# Mutating a minibinder against a bacterial Roadblock/LAMTOR2 domain protein

The target is a bacterial Roadblock/LAMTOR2 domain-containing protein, modeled with this sequence: MLQAITKILNNLRSVDGVQACVVVDRDGLLIAKEESTEMNNAEELASLFARAIHSFERSTKTGLKGENIQQLIIERQGDEKLIMSVSSLFILAVMARSNINLGLLRIEMKETIRLLTPLLES

The starting design is a 64-residue minibinder: NVKVEVSEIGGDEVPEVKPEVLRIALELKKAFDGNVIVRVIVKREKDGKIVPYIRTYKLRDLPN

Predicted complex (target, then binder):
């Protein structure tokens, strides 16, 4: 199971401009990571990602408990981007360079979520 | 300290920033060190259709 998850994440990591990708459960525990550039404090970031999603979900007028937020994107001006795609089971997060092709990345992240979902169901 | 600007594409009015959102936005700003833009992409029903809308939080350091 971890080998299959790692293989799927390595495909996403290979997209031009991706620096790291992580899978985090909805409670903030790091499930897996693959990185081209070392990602410091991956466990702390995983916790932050889940807490951020939770906080934004509680504050939206849609009243979603995780299912209506589709993405959360964090960027520093002219620098790296963090893109989080949310499913009911987990969070897929990608750290990317500022010049990444977001359209292509979005397609690749959607496919990655589709492939990971049956592996993380229990 | 930090100025927070909120805007929304796909909605009529920008809601008030709740304290829990401000706290997590500040944590995100600290983690990424610098001026940060947070975009939250959400599905909403509008006129019988489901459309995405984007809420943007811009976080800037205030000058001394």
């Amino acid at each position: 199971m971890l080998q299959a998850i790692t293989k799927i994440l390595n495909n996403l990591r290979s997209v031009d401009g991706v620096q790291a990708c992580v899978v985090v459960d909805r409670d903030g525990l790091l499930i897996a990571k693959e990185e081209s550039t070392e990602m410091n404090n991956a466990e702390e970031l995983a916790s932050l990602f889940a807490r951020a999603i939770h906080s934004f979900e509680r504050s939206t007028k849609t009243g979603l408990k995780g299912e209506n937020i589709q993405q959360l994107i964090i960027e520093r001006q002219g620098d790296e981007k963090l893109i989080m795609s949310v499913s009911s089971l987990f969070i897929l997060a990608v750290m990317a360079r500022s010049n990444i092709n977001l359209g292509l990345l979005r397609i690749e992240m959607k496919e990655t979520i589709r492939l990971l979902t049956p592996l993380l169901e229990s | 300290n930090v100025k927070v600007e909120v805007s929304e594409i796909g909605g009529d009015e920008v809601p008030e920033v709740k304290p829990e959102v401000l706290r997590i936005a500040l944590e995100l700003k600290k983690a990424f060190d610098g001026n940060v833009i947070v975009r939250v992409i959400v599905k909403r029903e509008k006129d019988g259709k489901i459309v995405p809308y984007i809420r943007t939080y811009k976080l800037r350091d205030l000058p001394n």

The site on the target combines a strand with a neighboring helical surface. The binder's second strand pairs with the target strand from Asn68 to Glu75 through backbone hydrogen bonds. The binder's first helix lies across target Leu48, Ala52 and Phe56, a nonpolar patch bordered by Arg51 and Arg58. Target Ile69, Leu72 and Ile74 extend that patch onto the strand, and a loop containing Glu67 lies at one end.

All structures and binding effects here are computed, and none of the binders has been made or tested. Each trial mutates the working design, the best sequence up to that point, and is judged against it.

## Trial 1: Ile24Phe

The modeled complex suggests that Ile24Phe does not change binding to the target. In the binder's first helix, Ile24 rests against target Arg51, Ala52, Ser55 and Phe56. Phenylalanine keeps these partners and reaches target Leu48, but binder Glu27 and Leu28 both lose contact with that leucine. The ring seems to redistribute packing without adding to it, and Ile24 stays.

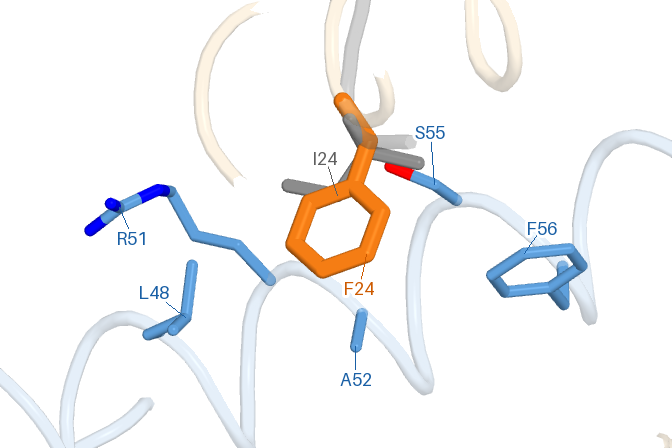
Ile24Phe beside target Leu48, Arg51, Ala52, Ser55 and Phe56, with the old side chain in gray, the new one in orange and target residues in blue. Each close-up shows one of several predicted models, with close polar atoms joined by dashes; a bond that most other predictions lack is treated as absent in the text.

## Trial 2: Val38Gly and Arg55Asn

The variant with Val38Gly and Arg55Asn is predicted to lose much of its affinity. On the binder's pairing strand, Val38 nestles among target Phe56, Leu72 and Ile74, while Arg55, on its third strand, only grazes target Ser59 and Thr60. The variant cannot be placed reliably on the target and is discarded. Glycine would leave a nonpolar cavity and make the strand more flexible, so it is the likelier cause, although neither mutation is tried alone.

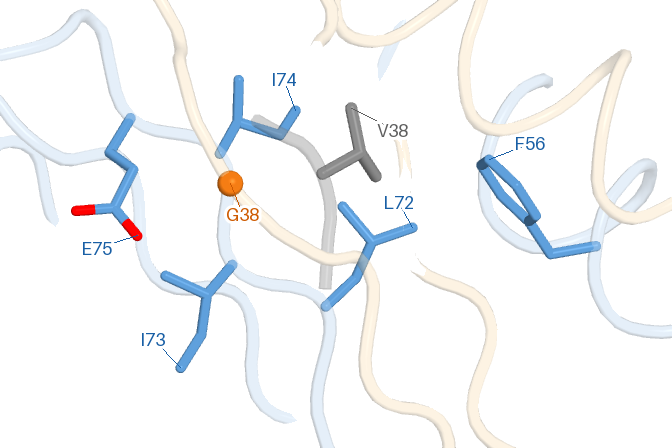
Val38Gly, overlaid on the earlier design's pose, near target Phe56, Leu72 and Ile74.

## Trial 3: Val36Ile

Relative to the working design, Val36Ile makes the predicted interaction stronger. Val36, on the binder's pairing strand, sits at the limit of contact with target Ile74, Glu75 and Arg76. Isoleucine retains the branched shape that suits a strand and adds a carbon, enough to settle against Ile74. This packing apparently outweighs the side-chain contacts lost between binder Phe32 and target Arg76 and between binder Ile37 and target Glu75. Val36Ile enters the working design.

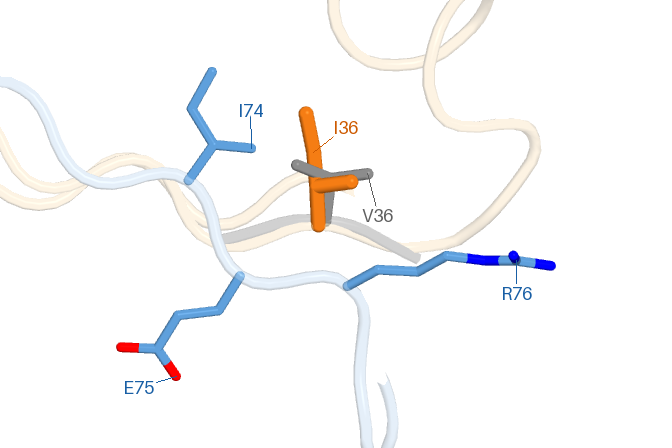
Val36Ile beside target Ile74, Glu75 and Arg76.

## Trial 4: Glu45Gln

Modeling suggests that Glu45Gln leaves binding about the same. At the far end of the binder's pairing strand, Glu45 brushes target Lys65, and glutamine comes similarly close to target Glu67. Neither engages the loop firmly, which may be why removing the charge matters little. Glu45 is retained.

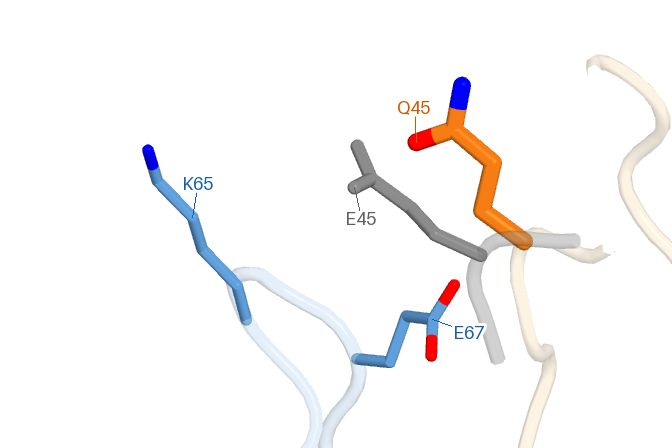
Glu45Gln near target Lys65 and Glu67.

## Trial 5: Ile41Phe

The Ile41Phe variant is expected to keep the affinity of the working design. Either residue on the binder's pairing strand makes backbone hydrogen bonds with target Gln70 and Gln71 and lays its side chain over Gln71 and Ile73. The larger ring finds no new partner, and the mutation is not adopted.

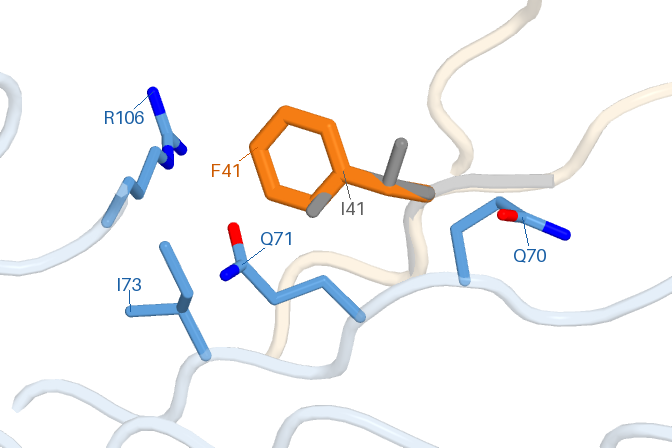
Ile41Phe with target Gln70, Gln71, Ile73 and Arg106.

## Trial 6: Val38Tyr and Lys43Tyr

Together, Val38Tyr and Lys43Tyr make the computed interaction far weaker. Both lie on the binder's pairing strand, where Lys43 leans on target Gln70 and Val38 fits among target Phe56, Leu72 and Ile74. No dependable bound structure emerges, and the pair is dropped. A bulky, hydroxyl-tipped ring may overfill the space that glycine would leave empty at position 38, although Tyr43 could also contribute.

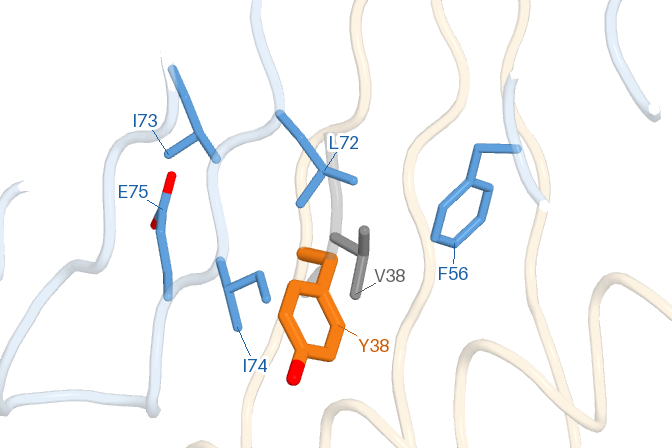
Val38Tyr, overlaid on the earlier design's pose, near target Phe56, Leu72 and Ile74.

## Trial 7: Arg39Gly

The modeled complex suggests that Arg39Gly loosens binding. Binder Arg39 makes a backbone hydrogen bond with target Ile73 and a salt bridge with target Glu75. Glycine preserves only the backbone bond. The lost charge pair is a plausible cause, as is glycine's low preference for strands. Arg39 stays.

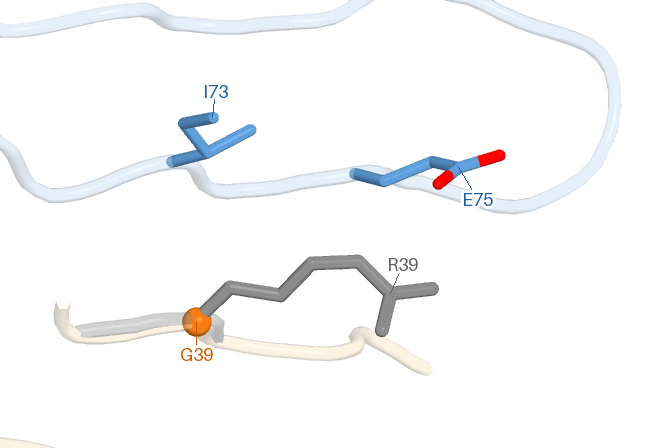
Arg39Gly opposite target Ile73 and Glu75.

## Trial 8: Val42Asn and Tyr53Lys

The variant with Val42Asn and Tyr53Lys is predicted to keep about the same affinity. On the binder's pairing strand, Val42 contacts target Thr60, Glu67 and Ile69; asparagine trades Thr60 for Asn68 and hydrogen bonds to its backbone. On the binder's third strand, Tyr53 skims target Thr60, whereas lysine forms a salt bridge with target Glu67.

Among other shifts, binder Glu20 loses its salt bridge to target Arg58, and binder Phe32 leaves target Ile74. Such losses, with the cost of stripping water from polar groups, may cancel the gains. Neither mutation is kept.

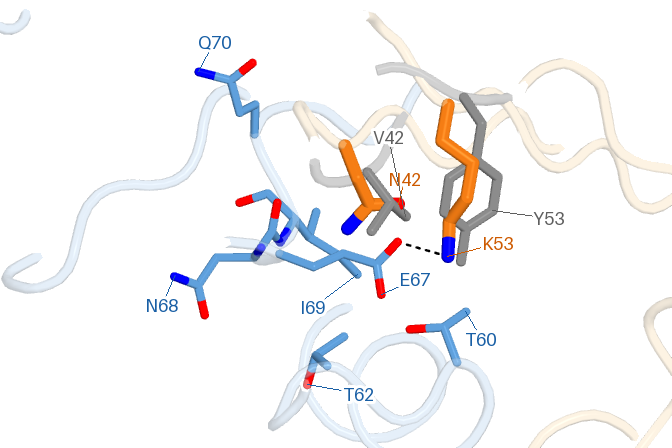
Val42Asn and Tyr53Lys around target Thr60, Glu67, Asn68 and Ile69.

## Trial 9: Leu28Pro and Ile37Asn

Relative to the working design, Leu28Pro and Ile37Asn make the predicted interaction much weaker. From the binder's helix, Leu28 reaches target Leu48, Ala52, Phe56 and Ile74. In the variant the binder shifts, leaving proline only glancing contact with target Arg76 and Glu80. On the binder's strand, Asn37 keeps the backbone bond to target Glu75. Proline cannot donate a helical hydrogen bond and removes a well-placed nonpolar side chain, making it the main suspect. Both mutations are discarded.

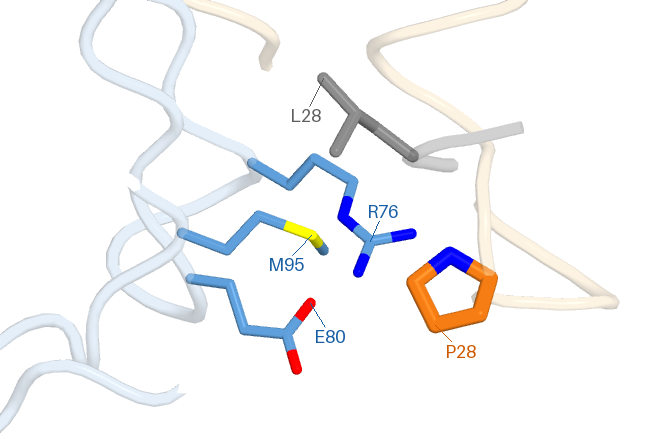
Leu28Pro near target Arg76, Glu80 and Met95, with the old binder overlaid on the new pose.

## Trial 10: Lys18Arg and Ala25Leu

Modeling suggests that Lys18Arg with Ala25Leu does not change binding. At binder loop position 18, arginine touches target Ser59 just as lysine does. In the binder's helix, Ala25 has no lasting target contact, while leucine reaches target Phe56. However, binder Glu20 loses its salt bridge to target Arg58, and binder Leu28 parts from target Ala52. The effects may offset one another, and the pair is not carried forward.

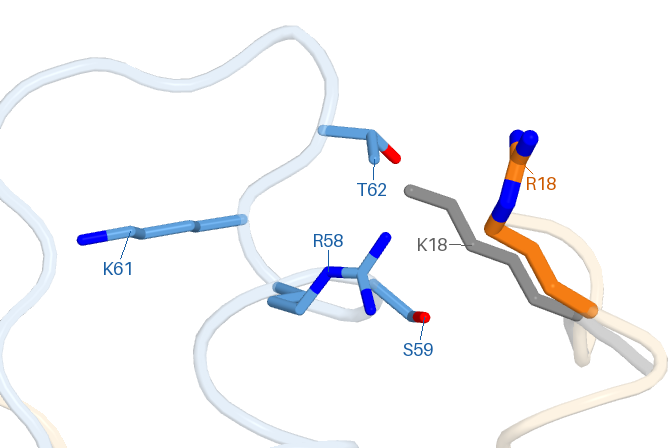
Lys18Arg near target Arg58, Ser59, Lys61 and Thr62.

## Trial 11: Ala31Gly and Arg44Lys

The variant with Ala31Gly and Arg44Lys is expected to lose affinity. In the binder's helix, glycine gives up alanine's faint contact with target Leu45 and Leu48. On the pairing strand, Arg44 lies against target Glu67, whereas lysine merely brushes target Thr62 and Leu64. Binder Phe32 also loses its backbone hydrogen bond to target Arg76. A less stable helix, a poorer hold on the target loop, or both could be responsible. The working design stands.

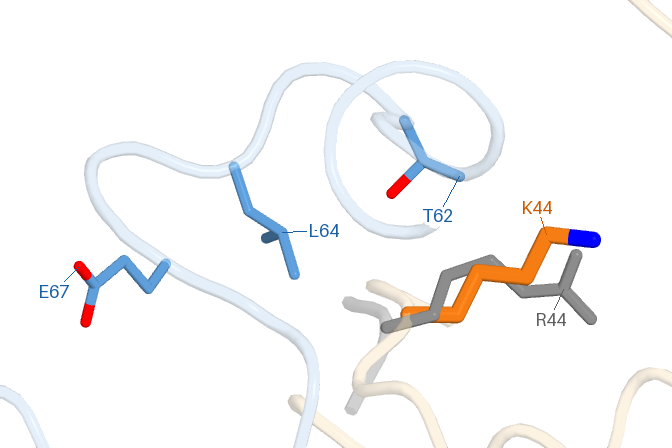
Arg44Lys near target Thr62, Leu64 and Glu67.

## Trial 12: Glu20Trp and Ile37Arg

Glu20Trp and Ile37Arg make the computed interaction far weaker. In the binder's helix, Glu20 hydrogen bonds to target Ser55 and pairs with the charge of target Arg58; on its strand, Ile37 bonds to the backbone of target Glu75. The variant has no trustworthy placement, so its contacts cannot explain the loss. Tryptophan might crowd the target helix, or arginine might be repelled by target Arg76. Neither is kept.

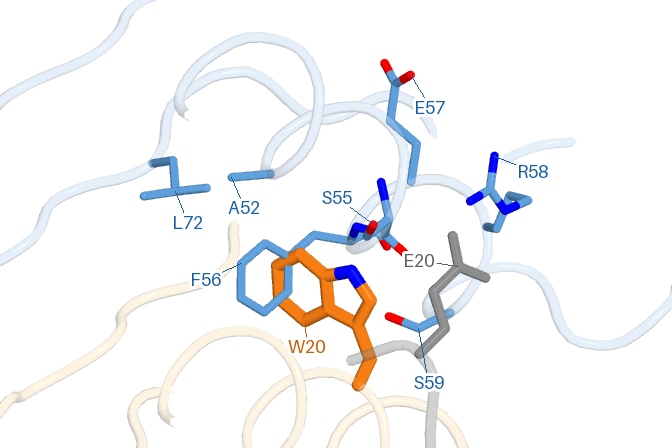
Glu20Trp, overlaid on the earlier design's pose, near target Ser55, Phe56, Arg58 and Ser59.

## Trial 13: Val42Gly and Tyr53Phe

The modeled complex suggests that Val42Gly with Tyr53Phe tightens binding. Binder Val42 contacts target Thr60, Glu67 and Ile69, while glycine only skirts target Asn68, Ile69 and Gln70. Without its hydroxyl, the ring at binder position 53 goes from grazing target Thr60 to resting on Glu67.

Binder Arg55 also gains a salt bridge to target Glu67, although binder Glu8 now lies near that like charge and binder Glu20 loses its bridge to target Arg58. Removing bulk may let the target loop settle against the binder's third strand, but neither mutation can be credited alone. Both join the working design.

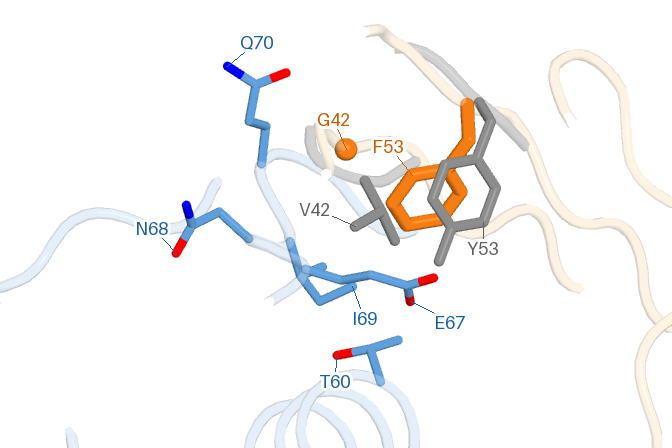
Val42Gly and Tyr53Phe around target Thr60, Glu67, Asn68, Ile69 and Gln70.

## Trial 14: Glu20Asp and Ala25Leu

The variant with Glu20Asp and Ala25Leu is predicted to gain affinity. By now binder Glu20 makes only marginal contact with target Ser55, Arg58 and Ser59, and the shorter aspartate just grazes Ser55. Further along the binder's helix, Leu25 reaches target Phe56, as alanine does not. Binder Lys18 and Val40 also pick up target Ser59 and Leu72, respectively.

Covering Phe56 is an appealing explanation, but the same leucine brings no net gain in trial 10. Any benefit therefore seems to depend on the accompanying residues. Both mutations are carried forward.

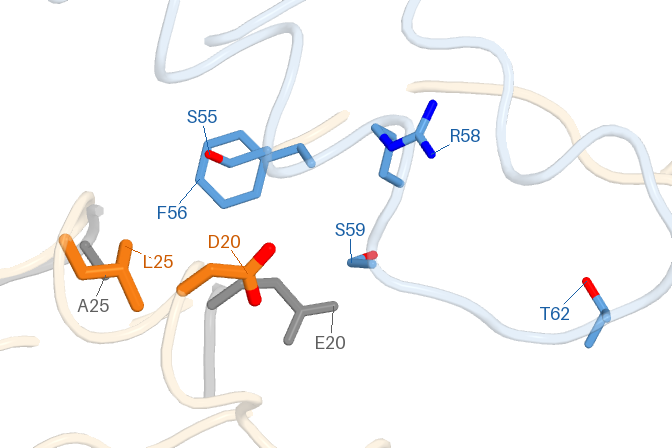
Glu20Asp and Ala25Leu beside target Ser55, Phe56, Arg58 and Ser59.

## Trial 15: Val40Tyr and Lys43Leu

Relative to the working design, Val40Tyr and Lys43Leu make the modeled interaction weaker. On the binder's pairing strand, Val40 fits against target Phe56, Ile69 and Leu72; tyrosine exchanges Leu72 for Thr60. Leu43 preserves lysine's backbone bond to target Asn68 and its contact with Gln70. Nearby, binder Arg44 loses a salt bridge to target Glu67. The large ring may disturb the fit of the target loop, though its effect is not isolated. The pair is dropped.

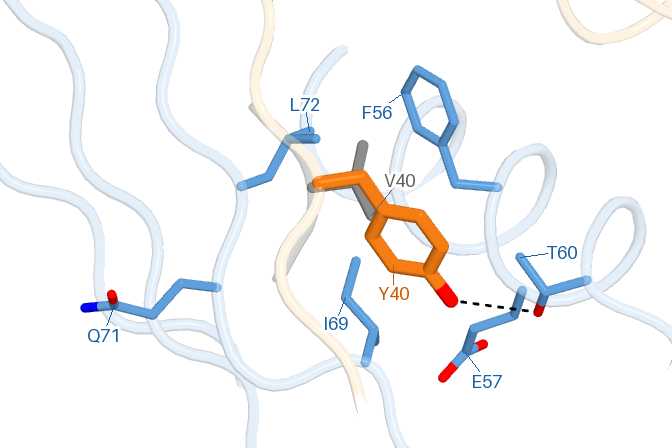
Val40Tyr among target Phe56, Thr60, Ile69 and Leu72.

## Trial 16: Leu25Ala and Gly42Val

Modeling suggests that Leu25Ala with Gly42Val, which restores two starting residues, loosens binding. Alanine in the binder's helix no longer reaches target Phe56. Valine on the strand touches target Glu67, Asn68 and Ile69 more firmly than glycine does, yet binder Arg55 loses its salt bridge to Glu67. This fits the readings of trials 13 and 14 without showing which reversal costs more. Leu25 and Gly42 stay.

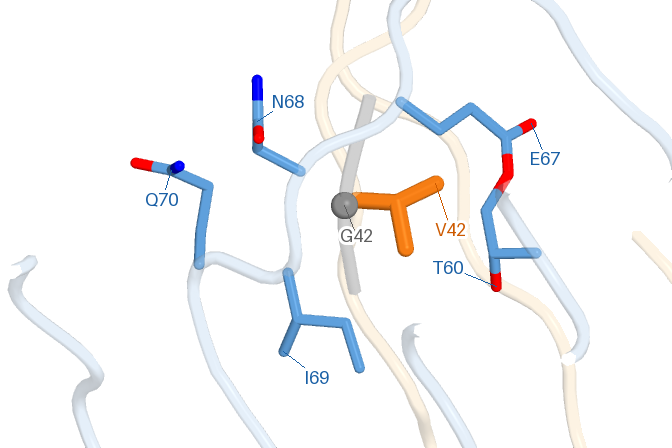
Gly42Val near target Glu67, Asn68 and Ile69.

## Trial 17: Asp20Val and Ile41Val

The variant with Asp20Val and Ile41Val is expected to keep the affinity of the working design. In the binder's helix, Val20 makes fuller contact with target Ser55 than aspartate does. On its strand, Val41 keeps the backbone bonds to target Gln70 and Gln71 but falls short of Ile73. These changes may be minor or may balance, and neither is adopted.

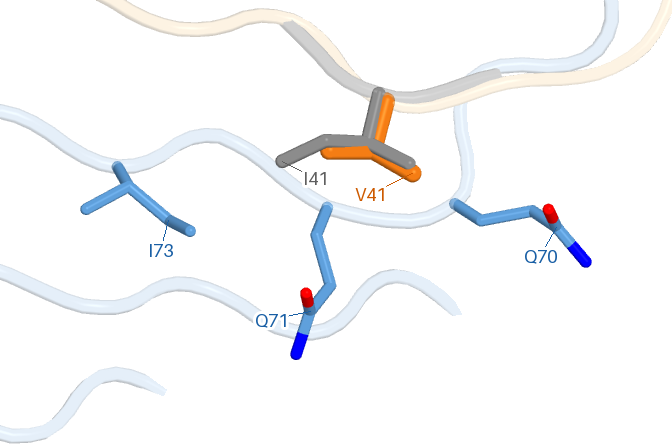
Ile41Val opposite target Gln70, Gln71 and Ile73.

## The final design: Glu20Asp, Ala25Leu, Val36Ile, Val42Gly and Tyr53Phe

The best design overall comes from trial 14 and is predicted to bind far better than the start, in a confidently modeled complex.

Its sequence is: NVKVEVSEIGGDEVPEVKPDVLRILLELKKAFDGNIIVRVIGKREKDGKIVPFIRTYKLRDLPN

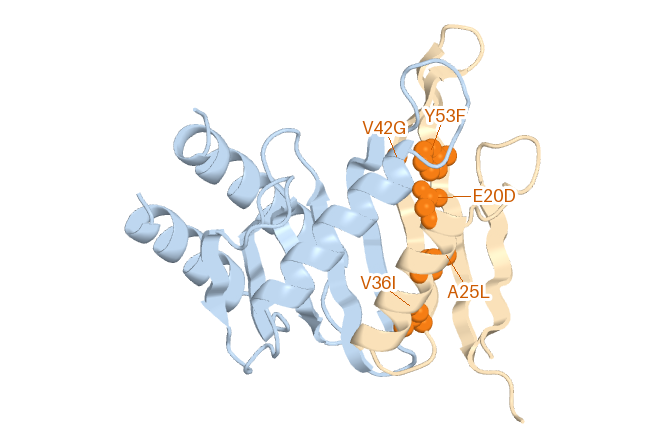
The whole final complex, with the target in pale blue, the binder in pale orange and side chains that differ from the start as orange spheres.

## What this target wants from a binder

The predictions favor a binder strand paired with target Asn68 through Glu75, together with nonpolar cover for target Leu48, Phe56, Leu72 and Ile74. On the binder's strand, that means isoleucine at 36 and compact valines at 38 and 40. On its helix, Val21, Ile24, Leu28 and Phe32 supply the cover, joined by Leu25, which is favored in combination with Asp20.

Around this core, the favored design matches charges: binder Arg39 with target Glu75, binder Glu27 with target Arg51, and binder Arg44 and Arg55 with target Glu67. Of these, only Arg39 is mutated alone. Near the target loop, binder Gly42 and Phe53 are favored as a pair. Binder positions 41 and 45 appear tolerant of the substitutions tried, as does 24 of phenylalanine.

The predictions disfavor glycine at binder position 39. Paired mutations, where the cause is less certain, also argue against glycine or tyrosine at 38, tyrosine at 40, proline at 28, Gly31 with Lys44, and Trp20 with Arg37. Overall, they favor side chains sized to the space available, carried on an intact helix and strand.